Designing a minibinder for an AraC-type domain

An exposed β-strand edge surrounded by oily side chains poses a double chemical problem: a binder must supply backbone hydrogen bonds while fitting an uneven, nonpolar surface. Such is the site on the AraC-type arabinose-binding/dimerisation domain-containing protein from Chryseobacterium jejuense. Every structure and binding verdict here comes from computation rather than experiment.

Target sequence: MPIFDFYNSGTMSDQLETIKDYYKRTRRNILEISDADLETGKTHFNIIPRKYCSFKSPYNRRDYYKICFIIGKGTAHYGSHTMYVDRPVLFLPSPNIPYTWECEDDFQEGFSCLFNQEFLM

Starting 92-residue minibinder: EEEEEEMSEEESSPVIIVLSDKSVKKLEKYFKKASKELKKKKENPKSKRIFILEILGFAQSNDDSLSNIKVKVENDDGTYYLVIGKFTLSSE

A model of the two together, with the target as the first chain:
Amino acid sequence: MPIFDFYNSGTMSDQLETIKDYYKRTRRNILEISDADLETGKTHFNIIPRKYCSFKSPYNRRDYYKICFIIGKGTAHYGSHTMYVDRPVLFLPSPNIPYTWECEDDFQEGFSCLFNQEFLM
Amino acid sequence: EEEEEEMSEEESSPVIIVLSDKSVKKLEKYFKKASKELKKKKENPKSKRIFILEILGFAQSNDDSLSNIKVKVENDDGTYYLVIGKFTLSSE
């Protein structure tokens, strides 16, 4: 079936974003965290303000947990679910399920809390 | 290349909790305080884990339909779990 199946292609993505990939993509690896602090097996915990949206954040699984406090409008993609958000929310994705957030506006507010499994052990 | 139509394999929704205006104000203050303390490096691992537990507990209090999200938190007295939906922090 030749289709525009963008919404189906990501439900079981093999792509994995590591915590290193996150900091590189968001350009926070220079000012906040060194590469050595992000080595596999090391604990990680951070709280980051949300500001300008990375308009096309990737739809993938993660090797880290993220608690998203989002003040803004946008669309959450999580597994096969698509949920439009027009009110402030907490978004609590499981890292084992591919997800992304697409802002409707250029600006948002709120915070993200990021941590890895080693932090909880 | 094989085309495969996959419906959701994991039933982990809802994972979005809509917040009242009062809840937004409280969470903003809480996150700002925690972020400031983190930058001062005056935190310890227990305080960070308690922060996670409090946020998830706050989320659950704003949406009674949520259950079964577990957050593994260790402190001096042992290991604890906060359960809200299918957000599993202890799965591996």
């Amino acid at each position: 079936m030749p289709i525009f199946d963008f919404y189906n292609s990501g439900t079981m993505s093999d792509q994995l974003e590591t915590i290193k990939d996150y900091y590189k993509r968001t350009r926070r690896n220079i000012l906040e965290i060194s590469d050595a602090d992000l080595e596999t097996g090391k604990t990680h915990f951070n709280i980051i303000p949300r500001k300008y949206c990375s308009f096309k954040s990737p739809y993938n699984r993660r090797d880290y947990y993220k608690i998203c406090f989002i003040i803004g409008k946008g669309t959450a993609h999580y597994g096969s679910h698509t949920m439009y958000v027009d009110r402030p929310v907490l978004f609590l994705p499981s890292p084992n399920i591919p997800y992304t957030w697409e802002c409707e506006d250029d600006f948002q507010e709120g915070f993200s809390c990021l941590f890895n499994q080693e932090f909880l052990m | 290349e094989e085309e495969e139509e996959e419906m959701s394999e994991e039933e982990s929704s809802p994972v979005i909790i809509v917040l009242s205006d009062k809840s937004v104000k409280k969470l903003e203050k809480y996150f700002k305080k925690a972020s400031k303390e983190l930058k001062k490096k005056k935190e310890n691992p227990k305080s960070k884990r308690i922060f996670i537990l409090e946020i998830l507990g706050f989320a659950q209090s704003n949406d009674d339909s949520l259950s079964n999200i577990k957050v593994k938190v260790e402190n001096d007295d042992g290991t604890y779990y906060l359960v809200i939906g299918k957000f599993t922090l202890s799965s591996e």

The binder's first strand pairs with target residues P88 to L92, while its second and third helices cover the neighbouring sheet. Each mutant carries several edits to the incumbent, the best binder so far.

What follows from E6K, S13G, L27P and E74A, when binder L27 in the second helix rests on target F69 and L90? The mutant ranks far lower, and the model cannot place it reliably. Proline probably disrupts the helix, since the other edited positions had little contact to lose.

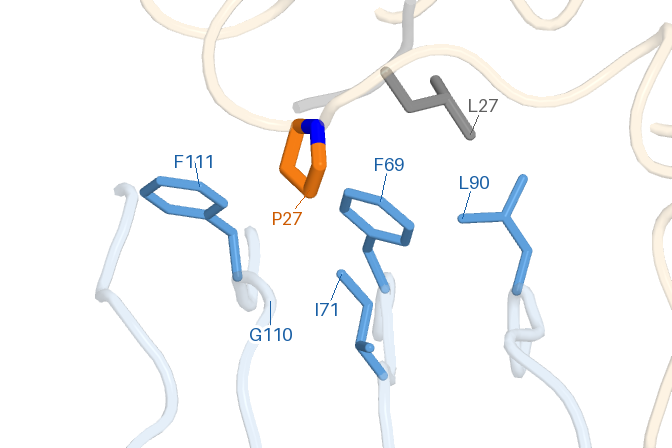
L27P is overlaid on the earlier pose near target F69 and L90, with the old side chain gray, the new orange and target residues blue. Only one of the repeated predictions is pictured each time, with dashes for its possible hydrogen bonds; only those that persist from model to model count as bonds in the text.

How do S12N, E28N, F87G and L89V fare, given that binder E28 touches target F69 and I71 near acidic E109, and binder F87 touches target L92? They are predicted to be neutral. N28 keeps only F69 and G87 makes no lasting contact, so relief of charge repulsion may offset lost packing.

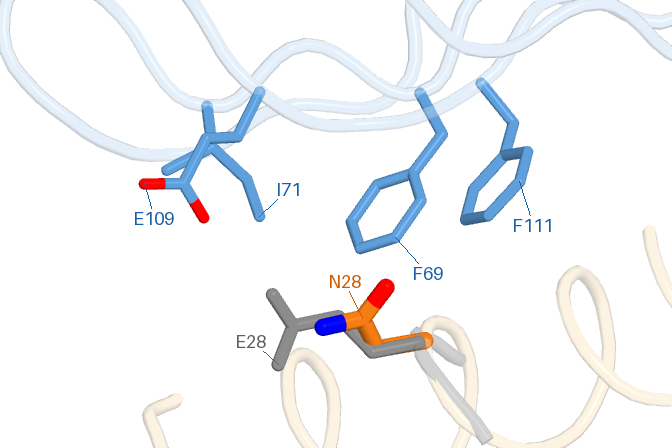
E28N is shown beside target F69, I71 and E109.

What about E3M, E6F, L38H and I52W, where binder L38 covers target F45, N46 and I47, and binder I52 meets target F45, F115 and F119? This mutant is predicted to bind worse. The binder shifts, H38 hydrogen-bonds to the F45 backbone but leaves I47, and W52 finds no steady partner. Either loss of nonpolar packing could be responsible.

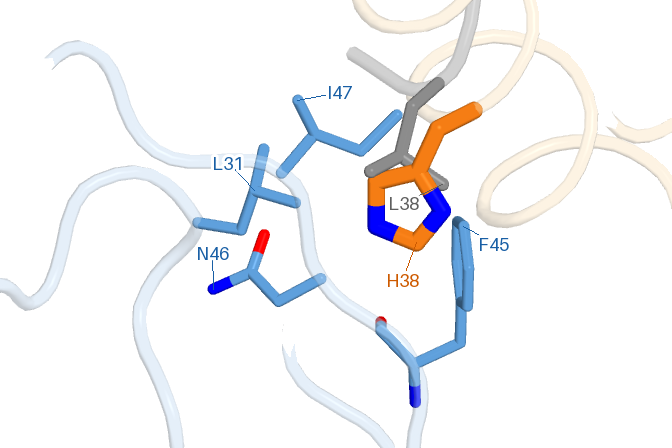
L38H appears with target F45, N46 and I47.

Do L27F, E28M, K48D and E74M matter, with binder L27 and E28 against target F69, and binder K48 against target F45 and F119? The ranking hardly moves. F27 and D48 retain their positions' partners, and M28 adds target F111, suggesting room for varied side chains.

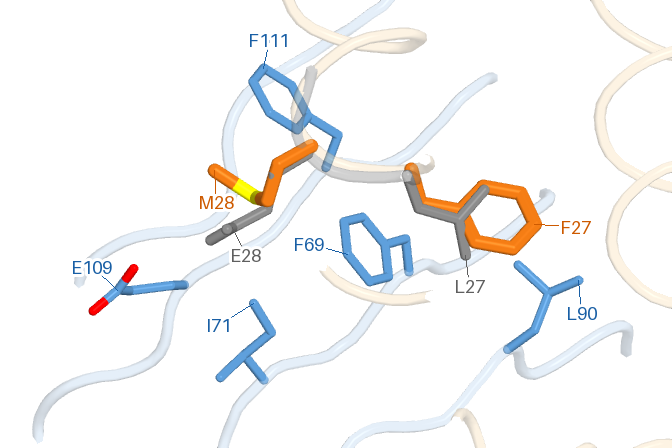
E28M and L27F are drawn with target F69, I71, L90 and F111.

Binder L19 nestles among target F69, P88, V89 and L90, while binder S35 and L56 touch target I47 and L92 respectively. What do L19F, S35H and L56V do? The design is predicted to bind far more weakly. In a shifted pose, F19 keeps its backbone hydrogen bond but stops packing against F69 and P88, and V56 loses L92, although H35 adds target P49 and F111. An oversized ring at 19 or a shortened side chain at 56 may be to blame.

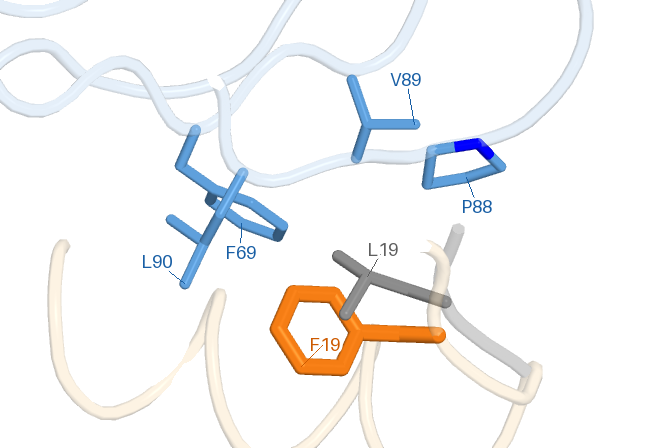
L19F is shown with target F69, P88, V89 and L90.

Where do S12W, E28V, F51W and E92N rank, given that binder S12 has no steady partner and binder F51 touches target I47 and C113? They come out roughly level with the incumbent. The pose moves, W12 reaches target Y78 and H81, W51 trades C113 for target F45, and V28 loses target I71. Gains and losses may cancel.

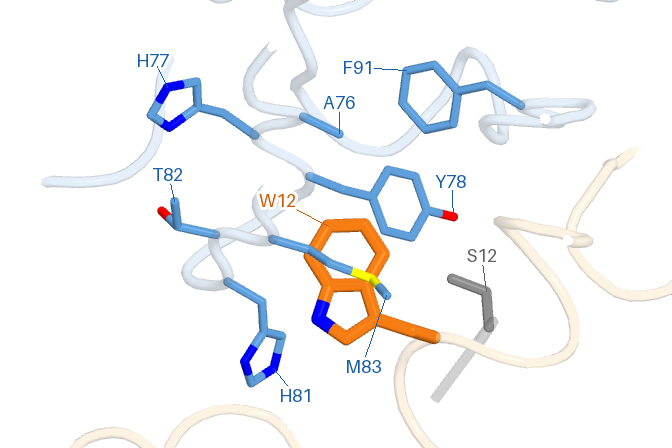
S12W appears near target Y78 and H81, with the old binder overlaid on the new pose.

What comes of S8F, E9P and K86R, at positions without lasting target contacts? Predicted binding is essentially unchanged. The new residues also stay off the target, which likely explains it.

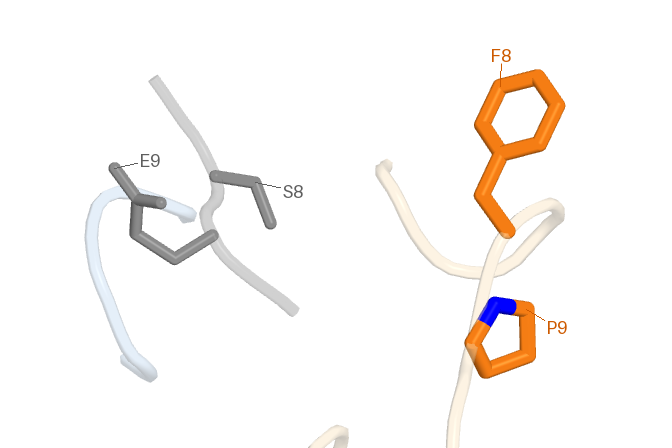
E9P and S8F are shown with the old binder overlaid on the new pose and no target residue close enough to draw.

How do I17V, S35E and E43M perform, when binder I17 lies against target L90 and L92, and binder S35 against target I47? The mutant is predicted to bind better and becomes the incumbent, carrying all three edits forward. V17 keeps its backbone bond to L90 but gives up its packing, M43 grazes target D35, and E35 spans target I47, P49 and F111. Glutamate's longer reach may help, but it is not tested alone, and histidine reached the same residues in a much poorer mutant.

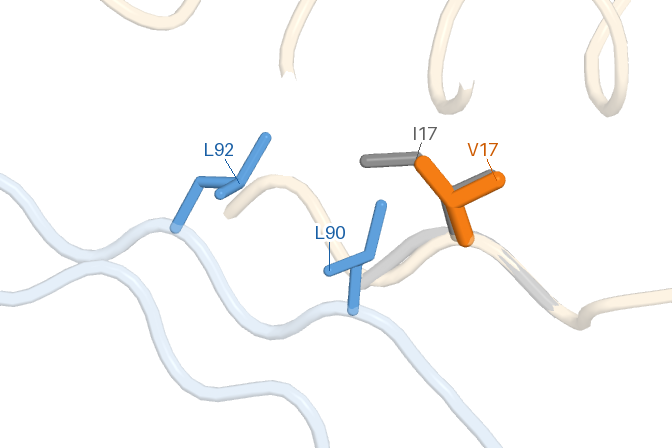
I17V is drawn beside target L90 and L92.

What happens with L27I, E35F and P45N, with binder L27 on target F69 and L90, and binder E35 on target I47, P49 and F111? The set is predicted to be neutral. I27 and F35 keep those partners, so an aromatic ring at 35 seems to add little.

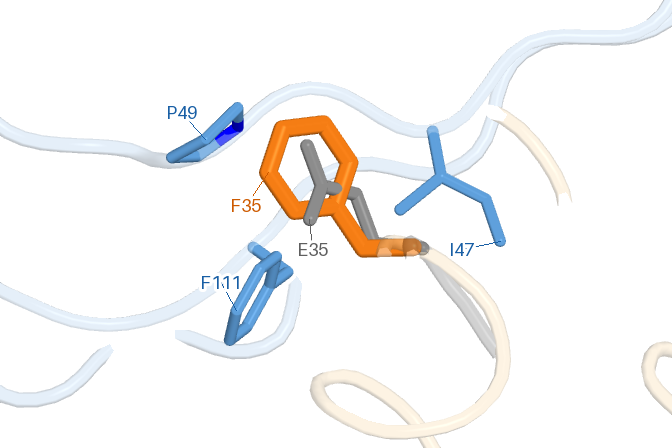
E35F appears with target I47, P49 and F111.

Binder F31 contacts target F69 and F111, and binder L38 still covers target F45 to I47. How do E11Y, F31R, L38V and S91D compare? By the model, this mutant is less likely to bind. The pose shifts and Y11 gains target I97, but R31 loses F69 and V38 loses target N46. A charge among aromatic rings and a shorter side chain at 38 are both plausible costs.

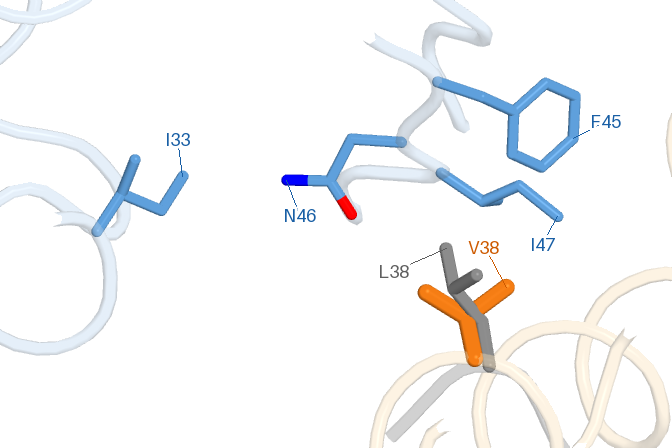
L38V is shown near target F45, N46 and I47.

And V18I, F31I and K39R, where binder V18 touches target R87 and binder F31 meets target F69 and F111? The mutant ranks about the same. I18 and I31 preserve those contacts, suggesting that nonpolar bulk can serve at 31 without a ring.

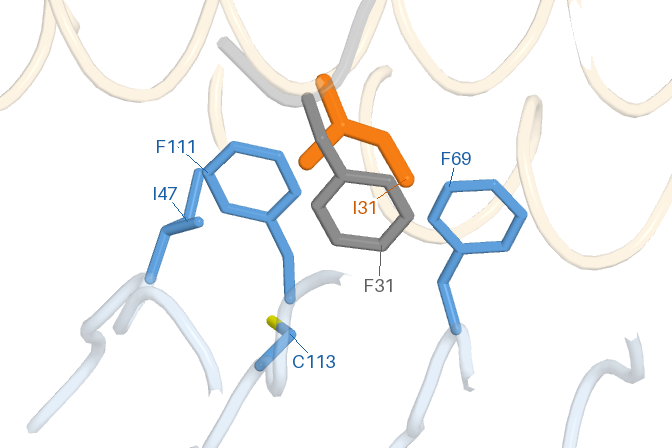
F31I is drawn with target I47, F69 and F111.

What is the effect of V18P, E35Y and F87G, with binder V18 on target R87 and binder F87 on target L92 and P93? The model sees little difference. P18 keeps R87, Y35 keeps glutamate's partners, and G87 loses contact, so the ring at 87 again looks dispensable.

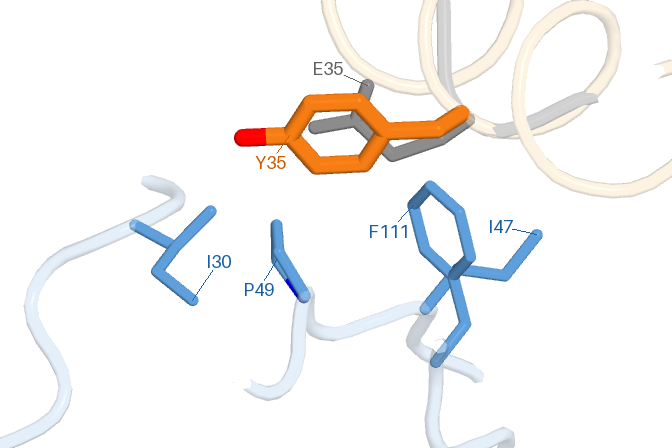
E35Y appears beside target I47, P49 and F111.

How do S13Y, P14T, E35Y and L89I fare, when the binder's loop residue P14 touches target Y78 and H81? Together they are predicted to be neutral. T14 meets target Y78, F91 and P93 and hydrogen-bonds to the target S94 backbone, while I89 settles against target L120. The contacts do not explain the lack of gain.

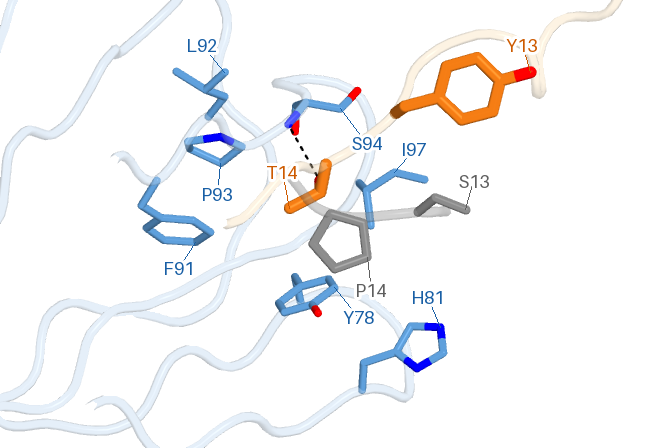
P14T and S13Y are shown with target Y78, F91, P93 and S94.

What of P14V, K48R, F58A and S91K, given binder P14's contacts with target Y78 and H81 and binder K48's salt bridge to target D35? The ranking holds steady. V14 touches target Y78, F91 and P93, and binder S13 bonds to target S94, perhaps balancing the salt bridge that R48 lacks.

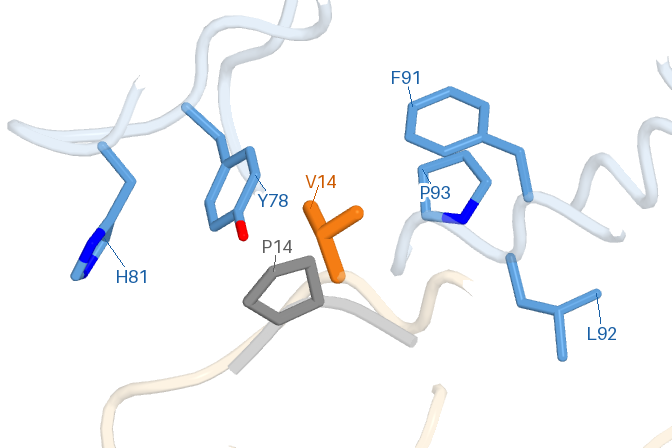
P14V is drawn near target Y78, F91 and P93.

Do P45K, I52L and F87G change anything, with binder I52 among target F45, F115 and F119? The mutant is predicted to bind about as well. L52 retains only F115, but binder K45 and F51 pick up target F119 and F45 respectively, possibly compensating.

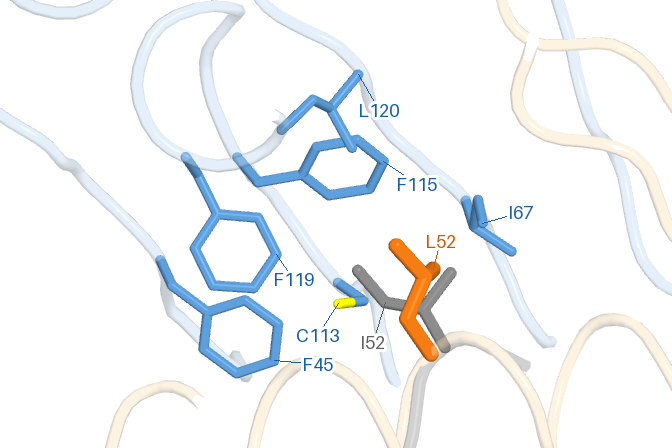
I52L appears with target F45, F115 and F119.

Where do E6Y, V18I and L38P lead, with binder V18 on target R87 and binder L38 on target F45, N46 and I47? They are predicted to be deleterious. I18 keeps R87, whereas P38 loses all of leucine's partners and may distort the second helix. V18I appeared in a neutral mutant, making proline the likelier cause.

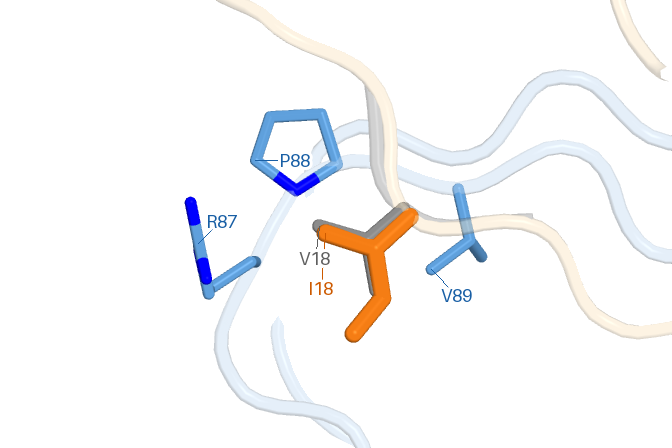
V18I is shown beside target R87, P88 and V89.

How do P14T, I16L, E35Y and P45K rank, when binder I16 lies against target M83, V85, V89 and F91? They roughly match the incumbent. T14 again bonds to target S94, and L16 keeps isoleucine's partners, probably because it is similar in size and equally oily.

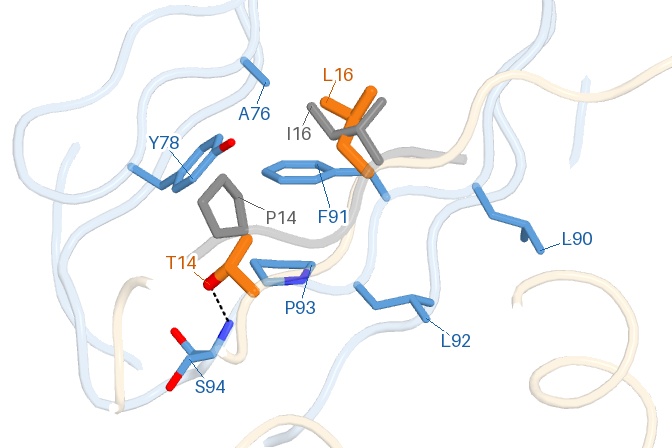
I16L and P14T are drawn with target Y78, F91, P93 and S94.

What results from E10L, P14T, V15I and A34S, where binder E10 now lacks a steady partner, binder P14 touches target Y78 and H81, and binder V15 pairs with target L92? The mutant is predicted to bind more tightly, and all four edits are kept. In a shifted pose, L10 meets target I97, T14 bonds to target S94, I15 holds L92, and S34 only brushes target I47. Since P14T also appears in neutral mutants, added nonpolar bulk at 10 or 15 may contribute, though no edit is isolated.

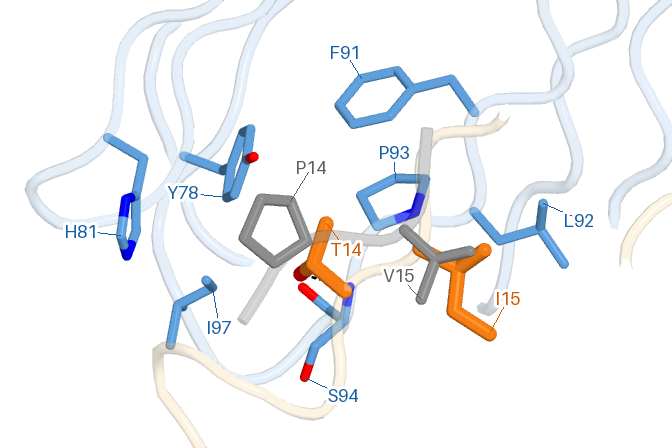
P14T and V15I appear with target Y78, F91, L92 and S94.

This last mutant is the best overall and ranks far higher than the start, with a confidently modelled interface. It carries E10L, P14T, V15I, I17V, A34S, S35E and E43M.

Final sequence: EEEEEEMSELESSTIIVVLSDKSVKKLEKYFKKSEKELKKKKMNPKSKRIFILEILGFAQSNDDSLSNIKVKVENDDGTYYLVIGKFTLSSE

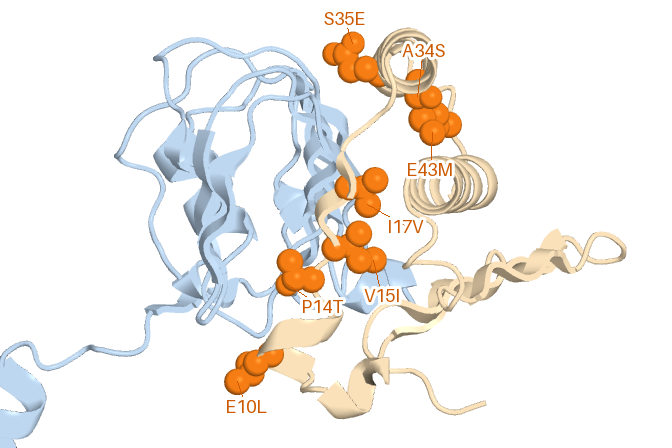
The final complex has the target in pale blue, the binder in pale orange and side chains that differ from the start as orange spheres.

The predictions favor a binder whose positions 15, 17 and 19 form backbone hydrogen bonds with target L92, L90 and P88, with aliphatic side chains there and at 16. Nearby, the best design places leucine at 10 against target I97 and threonine at 14 beside target S94. Along the binder's helices, they favor nonpolar residues at 27 and 31 over target F69, leucine at 38 against target F45 to I47, and isoleucine or leucine at 52 against target F115. Glutamate, phenylalanine and tyrosine all appear to suit binder position 35, while 18, 28 and 87 tolerate variety.

The edits to avoid, each judged only alongside others, are proline at 27 or 38, histidine or valine at 38, arginine at 31, large rings at 19 or 52, and valine at 56.